# Nanobody mutations against a bacterial RusA family endodeoxyribonuclease

Target, a bacterial RusA family crossover junction endodeoxyribonuclease: MIELPITPVPKPRMTRADRWKQRECVIRYWEFKDNIRSEFHDNNYTFPVPAHVIFLMPIPQSWSQKKQQKMLGQPHLQRPDKDNLEKAILDALFEEDSHVWDGRVSKFWSRTGKILIKEITPCCYIFD

Starting nanobody, numbered sequentially along the chain: QVKLEESGGGLVQAGRSLRLSCAASEHSSSTYGLGWFRQAPGKERESVAVISSRGGRTSYADSVKGRFTISRDNAKKTLYLQMNSLKPEDTAVYYCAAYDFAYDEPSSWGQGTQVTVSS

Computed backbone of the complex, before any changes:
Amino acid sequence: MIELPITPVPKPRMTRADRWKQRECVIRYWEFKDNIRSEFHDNNYTFPVPAHVIFLMPIPQSWSQKKQQKMLGQPHLQRPDKDNLEKAILDALFEEDSHVWDGRVSKFWSRTGKILIKEITPCCYIFD
Amino acid sequence: QVKLEESGGGLVQAGRSLRLSCAASEHSSSTYGLGWFRQAPGKERESVAVISSRGGRTSYADSVKGRFTISRDNAKKTLYLQMNSLKPEDTAVYYCAAYDFAYDEPSSWGQGTQVTVSS
């Protein structure tokens, strides 16, 4: 199992509403990709296909201690969307990702941001 | 929450330099980036510069490119803004800001420090 001490970052959406807000999210995304590439290179990791990619989303410090305790380990039911998180890590690792044909993506609240990647059994399609 | 305290503001002549500092107390793994914003009298607060969590990426407003440099020292939990070739148009209250994971907007703000550039 691959464990990345990297807080998940989604691929930014194209919008014209606030150029500076997009700039921070863009530099955040570029640094995220740099960090993912460095972790894979330094540890000689290979992304498994199919994989279960688990995004551990950091609990906001602005929440009350009671809410932080309640939400710890729970499914993350807000933005960023899991497809944007998956796209960000695949864009970091691959110029083209059409070979990633199967997998699972989950996101949970956690005390620290992390990404866990484990190989799983391929899905079976039942043919006639 | 991250607590942010700015320092280093003051009155300075045009063409001179000033360095702002921001002490970021209370580490949080949910903090991504840090930034400098400014607000001149009668104007909206605008972003000046942003720096990524590990400092590998930066971005600047067009009006300050080549004159201002953002940097951070994560061991000292300090954000810096080196302001060179100051112009009267740079006169503003400067704010340190922190971005949280879930938001495209800053989640925490400092109290601000006044920078006044005289001609």

All structures and outcomes were computed by a structure prediction model, not measured.

## 1. Tyr32His + Phe101His

In the starting design, the first baseline, CDR1 Tyr32 touched target Thr7, Pro8 and Arg28, while CDR3 Phe101 touched target Thr7, Pro8, Arg28, Met57 and Pro58. The variant was a far poorer predicted binder and could not be placed reliably. Smaller, more polar rings probably packed less well, although the mutations were not separated.

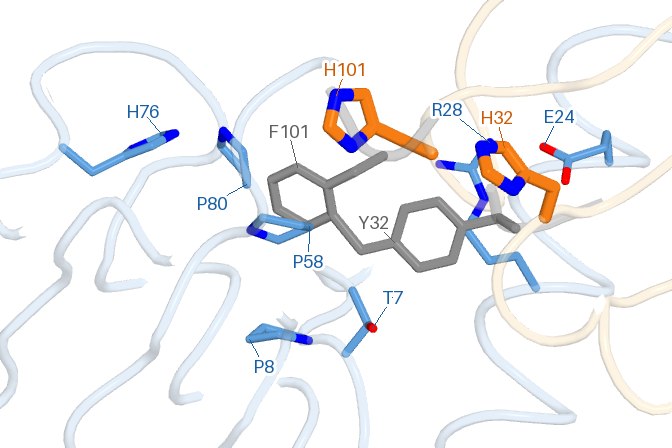
Tyr32His + Phe101His on the baseline pose near target Thr7, Pro8 and Arg28, with old side chains gray, new ones orange and target residues blue. Here and below, any dashes link polar atoms that lie close in one sampled model; some don't hold up in repeat predictions, and the text doesn't count them.

## 2. Glu105Asp

Glu105 in CDR3 formed a salt bridge with target Lys21. Aspartate made a much poorer predicted binder, with an uncertain pose. It preserved the charge but may have been too short to reach the lysine.

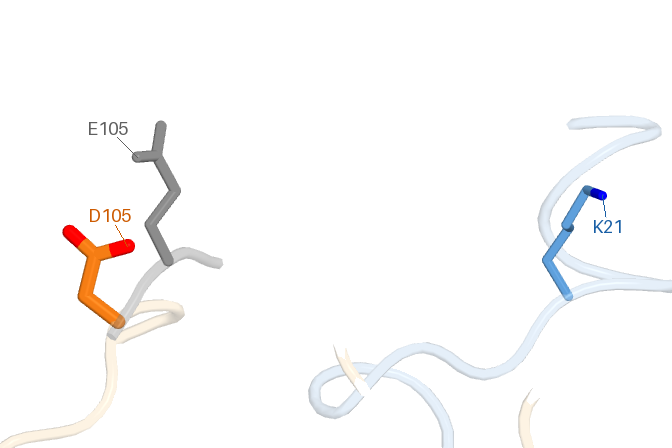
Glu105Asp beside target Lys21.

## 3. Ser52Gly

Ser52 in CDR2 packed against target Glu31 and hydrogen-bonded to it. The result was a far poorer predicted binder without a dependable pose. Losing the hydroxyl probably removed an anchor, and glycine may have loosened the loop.

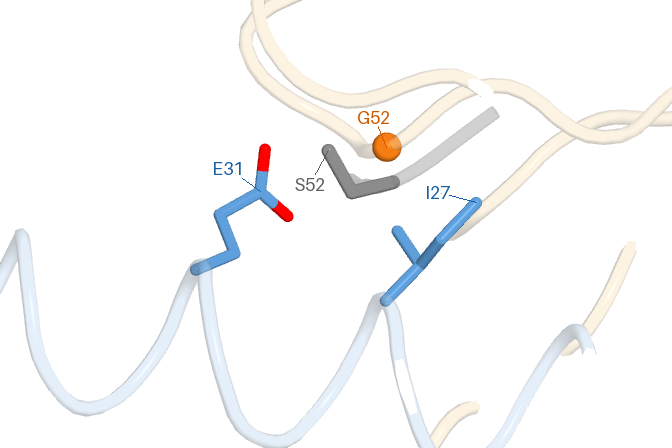
Ser52Gly near target Ile27 and Glu31.

## 4. Ser53Ile

Ser53 in CDR2 hydrogen-bonded to target Glu31 through its side chain and backbone. This variant was a better predicted binder and became the baseline. Ile53 made no consistent target contact, but the pose shifted: Tyr32 gained packing on target Ile27, while Arg57 formed a salt bridge with target Glu31 and Phe101 packed against it. Ser28 left target Gln61. The benefit was therefore probably indirect.

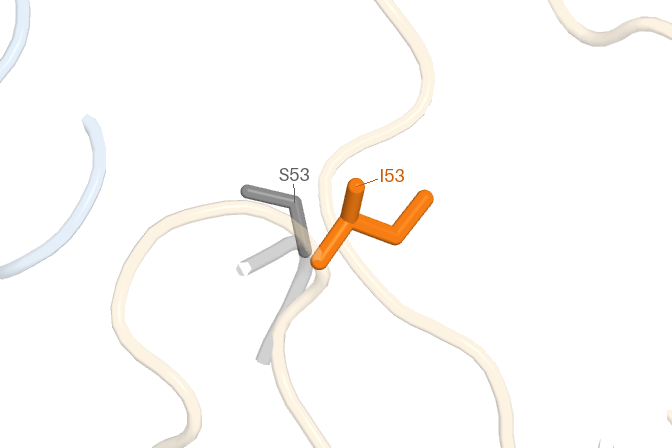
Ser53Ile, with the earlier binder laid onto the new pose.

## 5. Ser30Leu + Tyr32Arg

In CDR1, Ser30 grazed target Thr7, and Tyr32 now lay against target Ile27, Arg28 and Glu31. Together the mutations gave a much poorer predicted binder with no reliable placement. Arginine may have been unwelcome beside target Arg28, though the leucine could also have contributed.

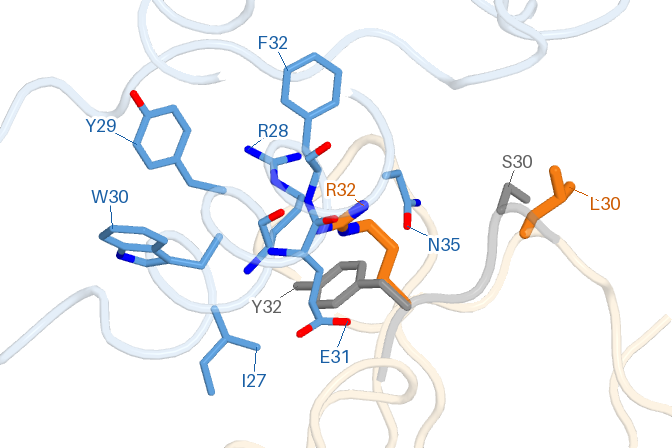
Ser30Leu + Tyr32Arg on the baseline pose near target Ile27, Arg28 and Glu31.

## 6. Tyr32Asn + Tyr103Asn

Tyr32 covered target Ile27, Arg28 and Glu31, and the backbone of CDR3 Tyr103 hydrogen-bonded to target Arg28. A far poorer predicted binder resulted, its pose unresolved. Asparagine could in principle retain a backbone bond, which suggested, without isolating it, that the lost ring at position 32 mattered.

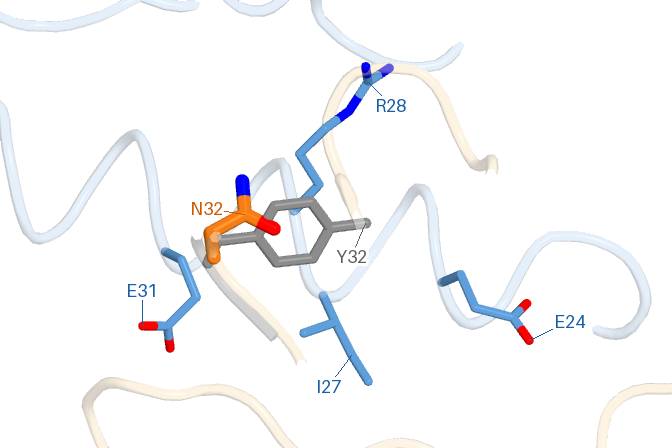
Tyr32Asn on the baseline pose near target Ile27, Arg28 and Glu31.

## 7. Ser52Thr + Tyr99Phe

Ser52 hydrogen-bonded to target Glu31, and CDR3 Tyr99 rested on target Glu24. The pair produced a poorer predicted binder. Thr52 kept the bond and added packing on target Ile27, while Phe99 retained its contact. However, Arg57 lost its salt bridge to target Glu31 and approached the like-charged target Arg37, possibly explaining the decline.

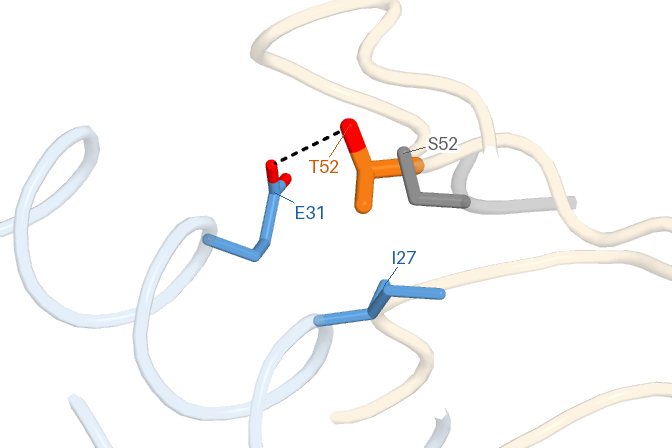
Ser52Thr near target Ile27 and Glu31.

## 8. Tyr32Trp

Tyr32 packed across Ile27, Arg28 and Glu31 on a target helix. Tryptophan gave a better predicted binder and was carried forward. It touched the same residues, and its broader ring probably covered their nonpolar portions more fully. Arg54 gained packing on target Asp34 and Ser59 on target Trp20, although Tyr103 lost its backbone bond to target Arg28.

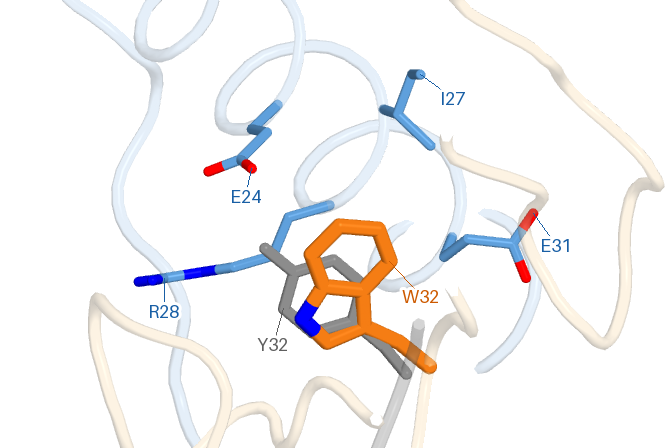
Tyr32Trp beside target Glu24, Ile27, Arg28 and Glu31.

## 9. Phe101Ser

Phe101 sat against target Thr7, Val9, Arg28, Glu31 and Phe32. With serine, the nanobody was a far poorer predicted binder. Ser101 packed only on target Thr7 and made a backbone bond to target Arg28, while Trp32 lost contact with target Glu31. The small polar side chain probably left a largely nonpolar patch unfilled.

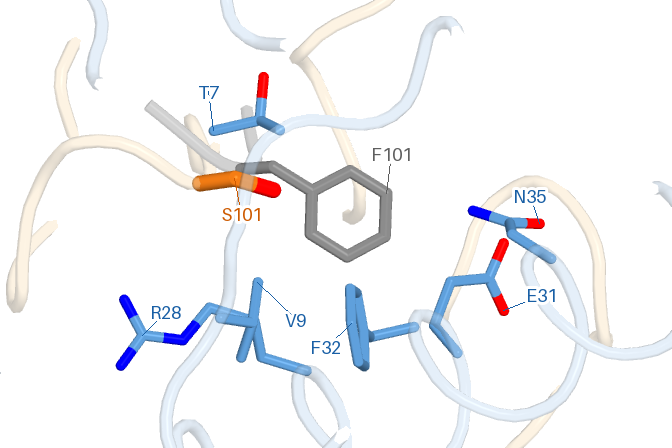
Phe101Ser near target Thr7, Val9, Arg28 and Phe32.

## 10. Arg54His + Arg57Tyr

In CDR2, Arg54 contacted target Glu31 and Asp34 and hydrogen-bonded to target Asn35 and Ser38. Arg57 packed on target Ile27 and Trp30 and formed salt bridges with target Glu31 and Asp34. Replacing both yielded a poorer predicted binder. His54 touched only target Glu31, while Tyr57 kept the packing and hydrogen-bonded to target Asp34. Reduced reach and positive charge were plausible causes.

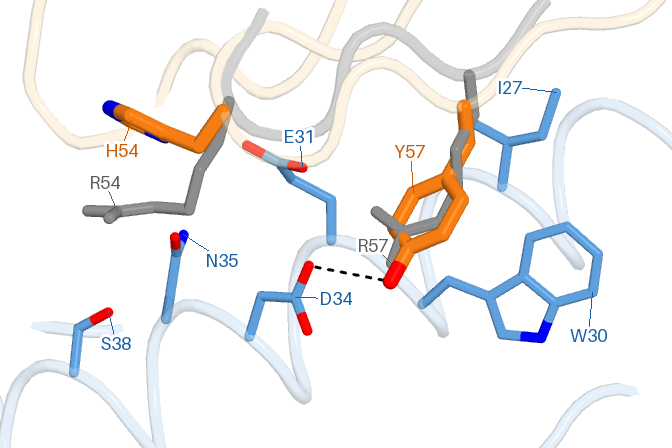
Arg54His + Arg57Tyr near target Trp30, Glu31, Asp34, Asn35 and Ser38.

## 11. Phe101Ile

Phe101 spanned the target's Thr7–Val9 loop and helical Arg28, Glu31 and Phe32. The isoleucine variant was a much poorer predicted binder. It still contacted target Thr7, Val9 and Arg28, but missed Glu31 and Phe32. Hydrophobicity alone appeared insufficient without the reach of the phenyl ring.

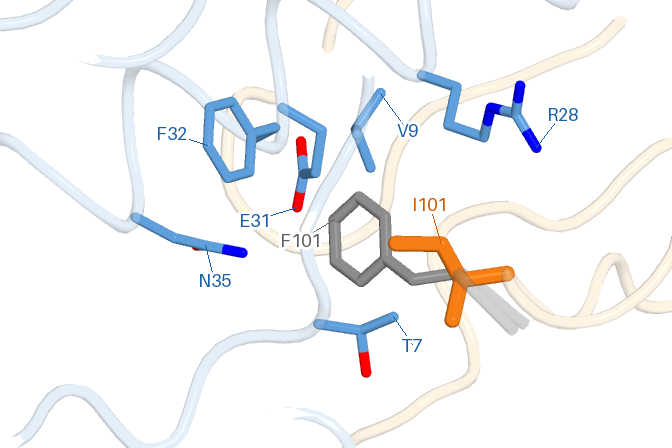
Phe101Ile near target Thr7, Val9, Arg28, Glu31 and Phe32.

## 12. Trp32Glu

Trp32 lay over target Ile27, Arg28 and Glu31. Glutamate left a far poorer predicted binder that could not be positioned with confidence. It removed the aromatic surface and probably brought negative charge close to target Glu24 and Glu31.

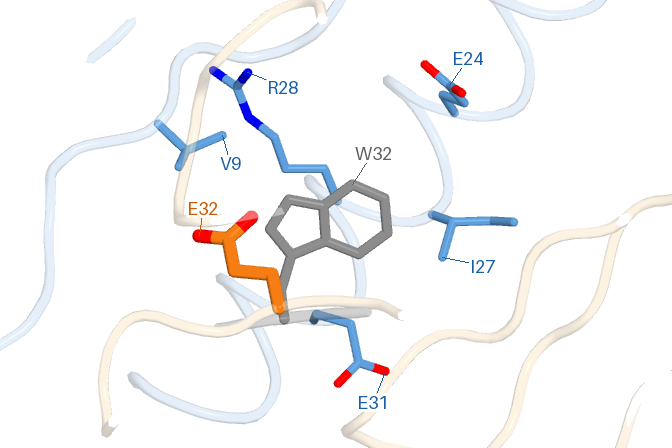
Trp32Glu on the baseline pose near target Glu24, Ile27, Arg28 and Glu31.

## 13. Ser52Tyr

Ser52 held its hydrogen bond to target Glu31. This mutation gave a much poorer predicted binder, with no trustworthy pose. Tyrosine also carries a hydroxyl, but its ring was probably too bulky so near the target helix.

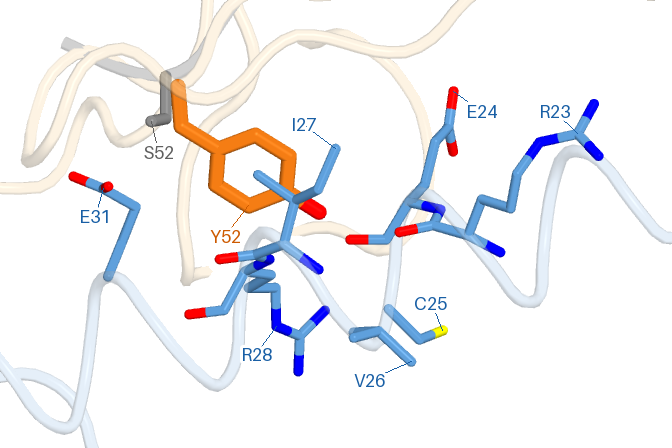
Ser52Tyr on the baseline pose near target Ile27, Arg28 and Glu31.

## 14. Arg57Trp

Arg57 combined packing on target Ile27 and Trp30 with salt bridges to target Glu31 and Asp34. The tryptophan variant proved a far poorer predicted binder. Trp57 packed only on target Arg37, and Tyr60 lost its backbone bond to target Arg23. As with tyrosine, a neutral ring apparently could not replace the flexible, charged chain.

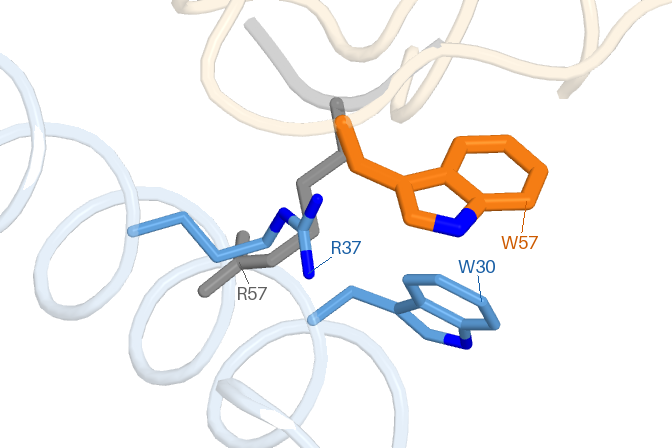
Arg57Trp near target Trp30 and Arg37, with the earlier binder laid onto the new pose.

## 15. Gly55Asp + Tyr103Gln

The backbone of CDR2 Gly55 hydrogen-bonded to target Glu31, while Tyr103 only brushed target Arg28 and Gln61. The combination was a far poorer predicted binder of uncertain placement. Asp55 may have been repelled by target Glu31 and Asp34, though an effect of Gln103 could not be excluded.

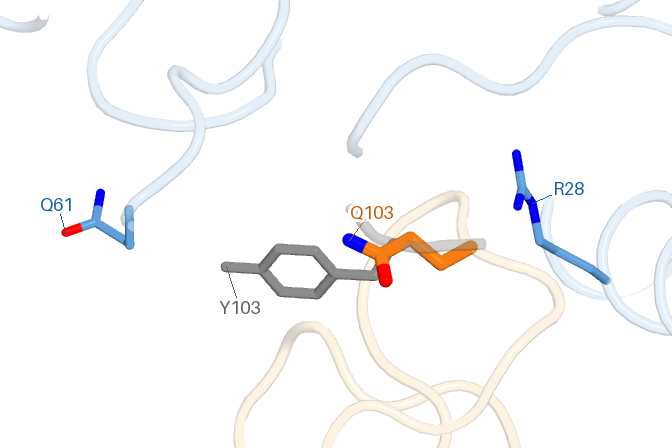
Tyr103Gln on the baseline pose near target Arg28 and Gln61.

## 16. Ser52Gly + Gly55Arg

Ser52 and the Gly55 backbone both hydrogen-bonded to target Glu31. Changing them produced a poorer predicted binder. Arg55 formed a salt bridge with target Asp34, but Gly52 made only glancing contact and Arg57 left target Ile27. The new charge pair apparently did not offset the lost bonds.

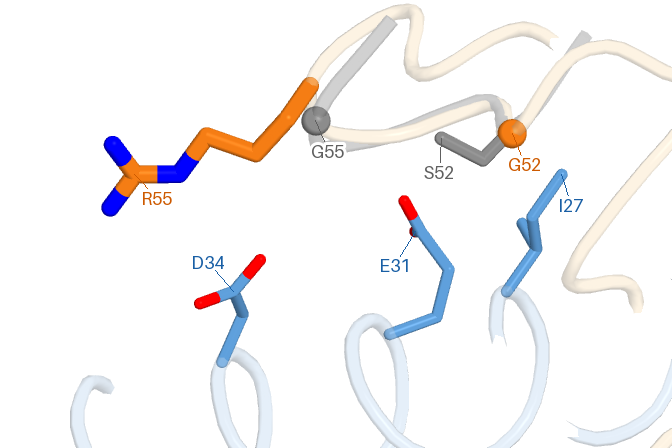
Ser52Gly + Gly55Arg near target Ile27, Glu31 and Asp34.

## 17. Gly55Ser + Thr58Ile

In CDR2, Gly55 bonded through its backbone to target Glu31, and Thr58 skimmed target Ile27. The variant was a better predicted binder and became the baseline. Ser55 hydrogen-bonded to target Glu31, while Ile58 remained peripheral. Framework Phe37 gained packing on target Trp20, and Ser47 and Val50 gained contacts with target Glu24 while giving up some with Trp20. A neutral hydroxyl plausibly suited the acidic site, but neither mutation was tested alone.

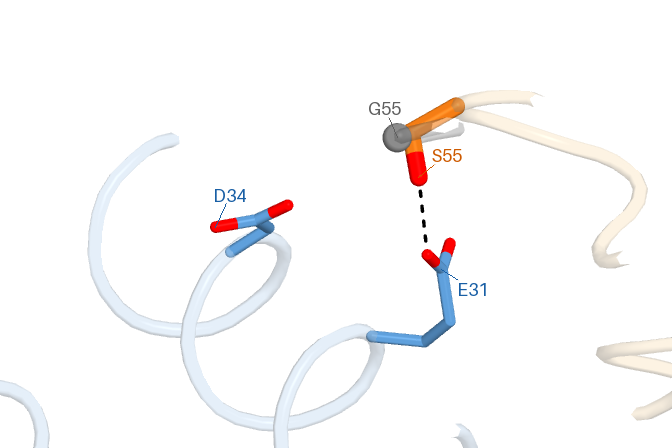
Gly55Ser near target Glu31 and Asp34.

## What the predictions favored

The best design carried Tyr32Trp + Ser53Ile + Gly55Ser + Thr58Ile and was a far better predicted binder than the starting nanobody, with a confidently modelled interface.

Final sequence: QVKLEESGGGLVQAGRSLRLSCAASEHSSSTWGLGWFRQAPGKERESVAVISIRSGRISYADSVKGRFTISRDNAKKTLYLQMNSLKPEDTAVYYCAAYDFAYDEPSSWGQGTQVTVSS

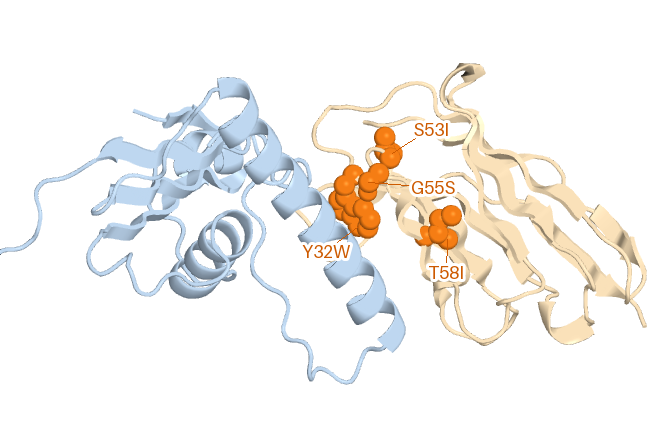
The final complex, with the target pale blue, the nanobody pale orange and mutated side chains as orange spheres.

The predictions favored large aromatic side chains against the target helix and adjacent loop: Trp32 over target Ile27, Arg28 and Glu31, and Phe101 between target Val9 and Phe32. Around target Glu31 and Asp34, they favored small hydroxyl groups at binder positions 52 and 55 and arginine at 57, with Arg54 reaching target Asn35 and Ser38. Ile53 appeared to help indirectly. Supporting contacts, not tested individually, included Phe37 and Ser47 on target Trp20, Tyr99 on target Glu24, and Asp104 paired with target Arg28.

Poorer predicted binders came with smaller or charged residues at binder position 32, loss of the phenyl ring at 101, any tested replacement of Ser52, and aromatics at 57. Shortening Glu105 was also disfavored in the starting pose. Added negative charge near target Glu31 appeared best avoided.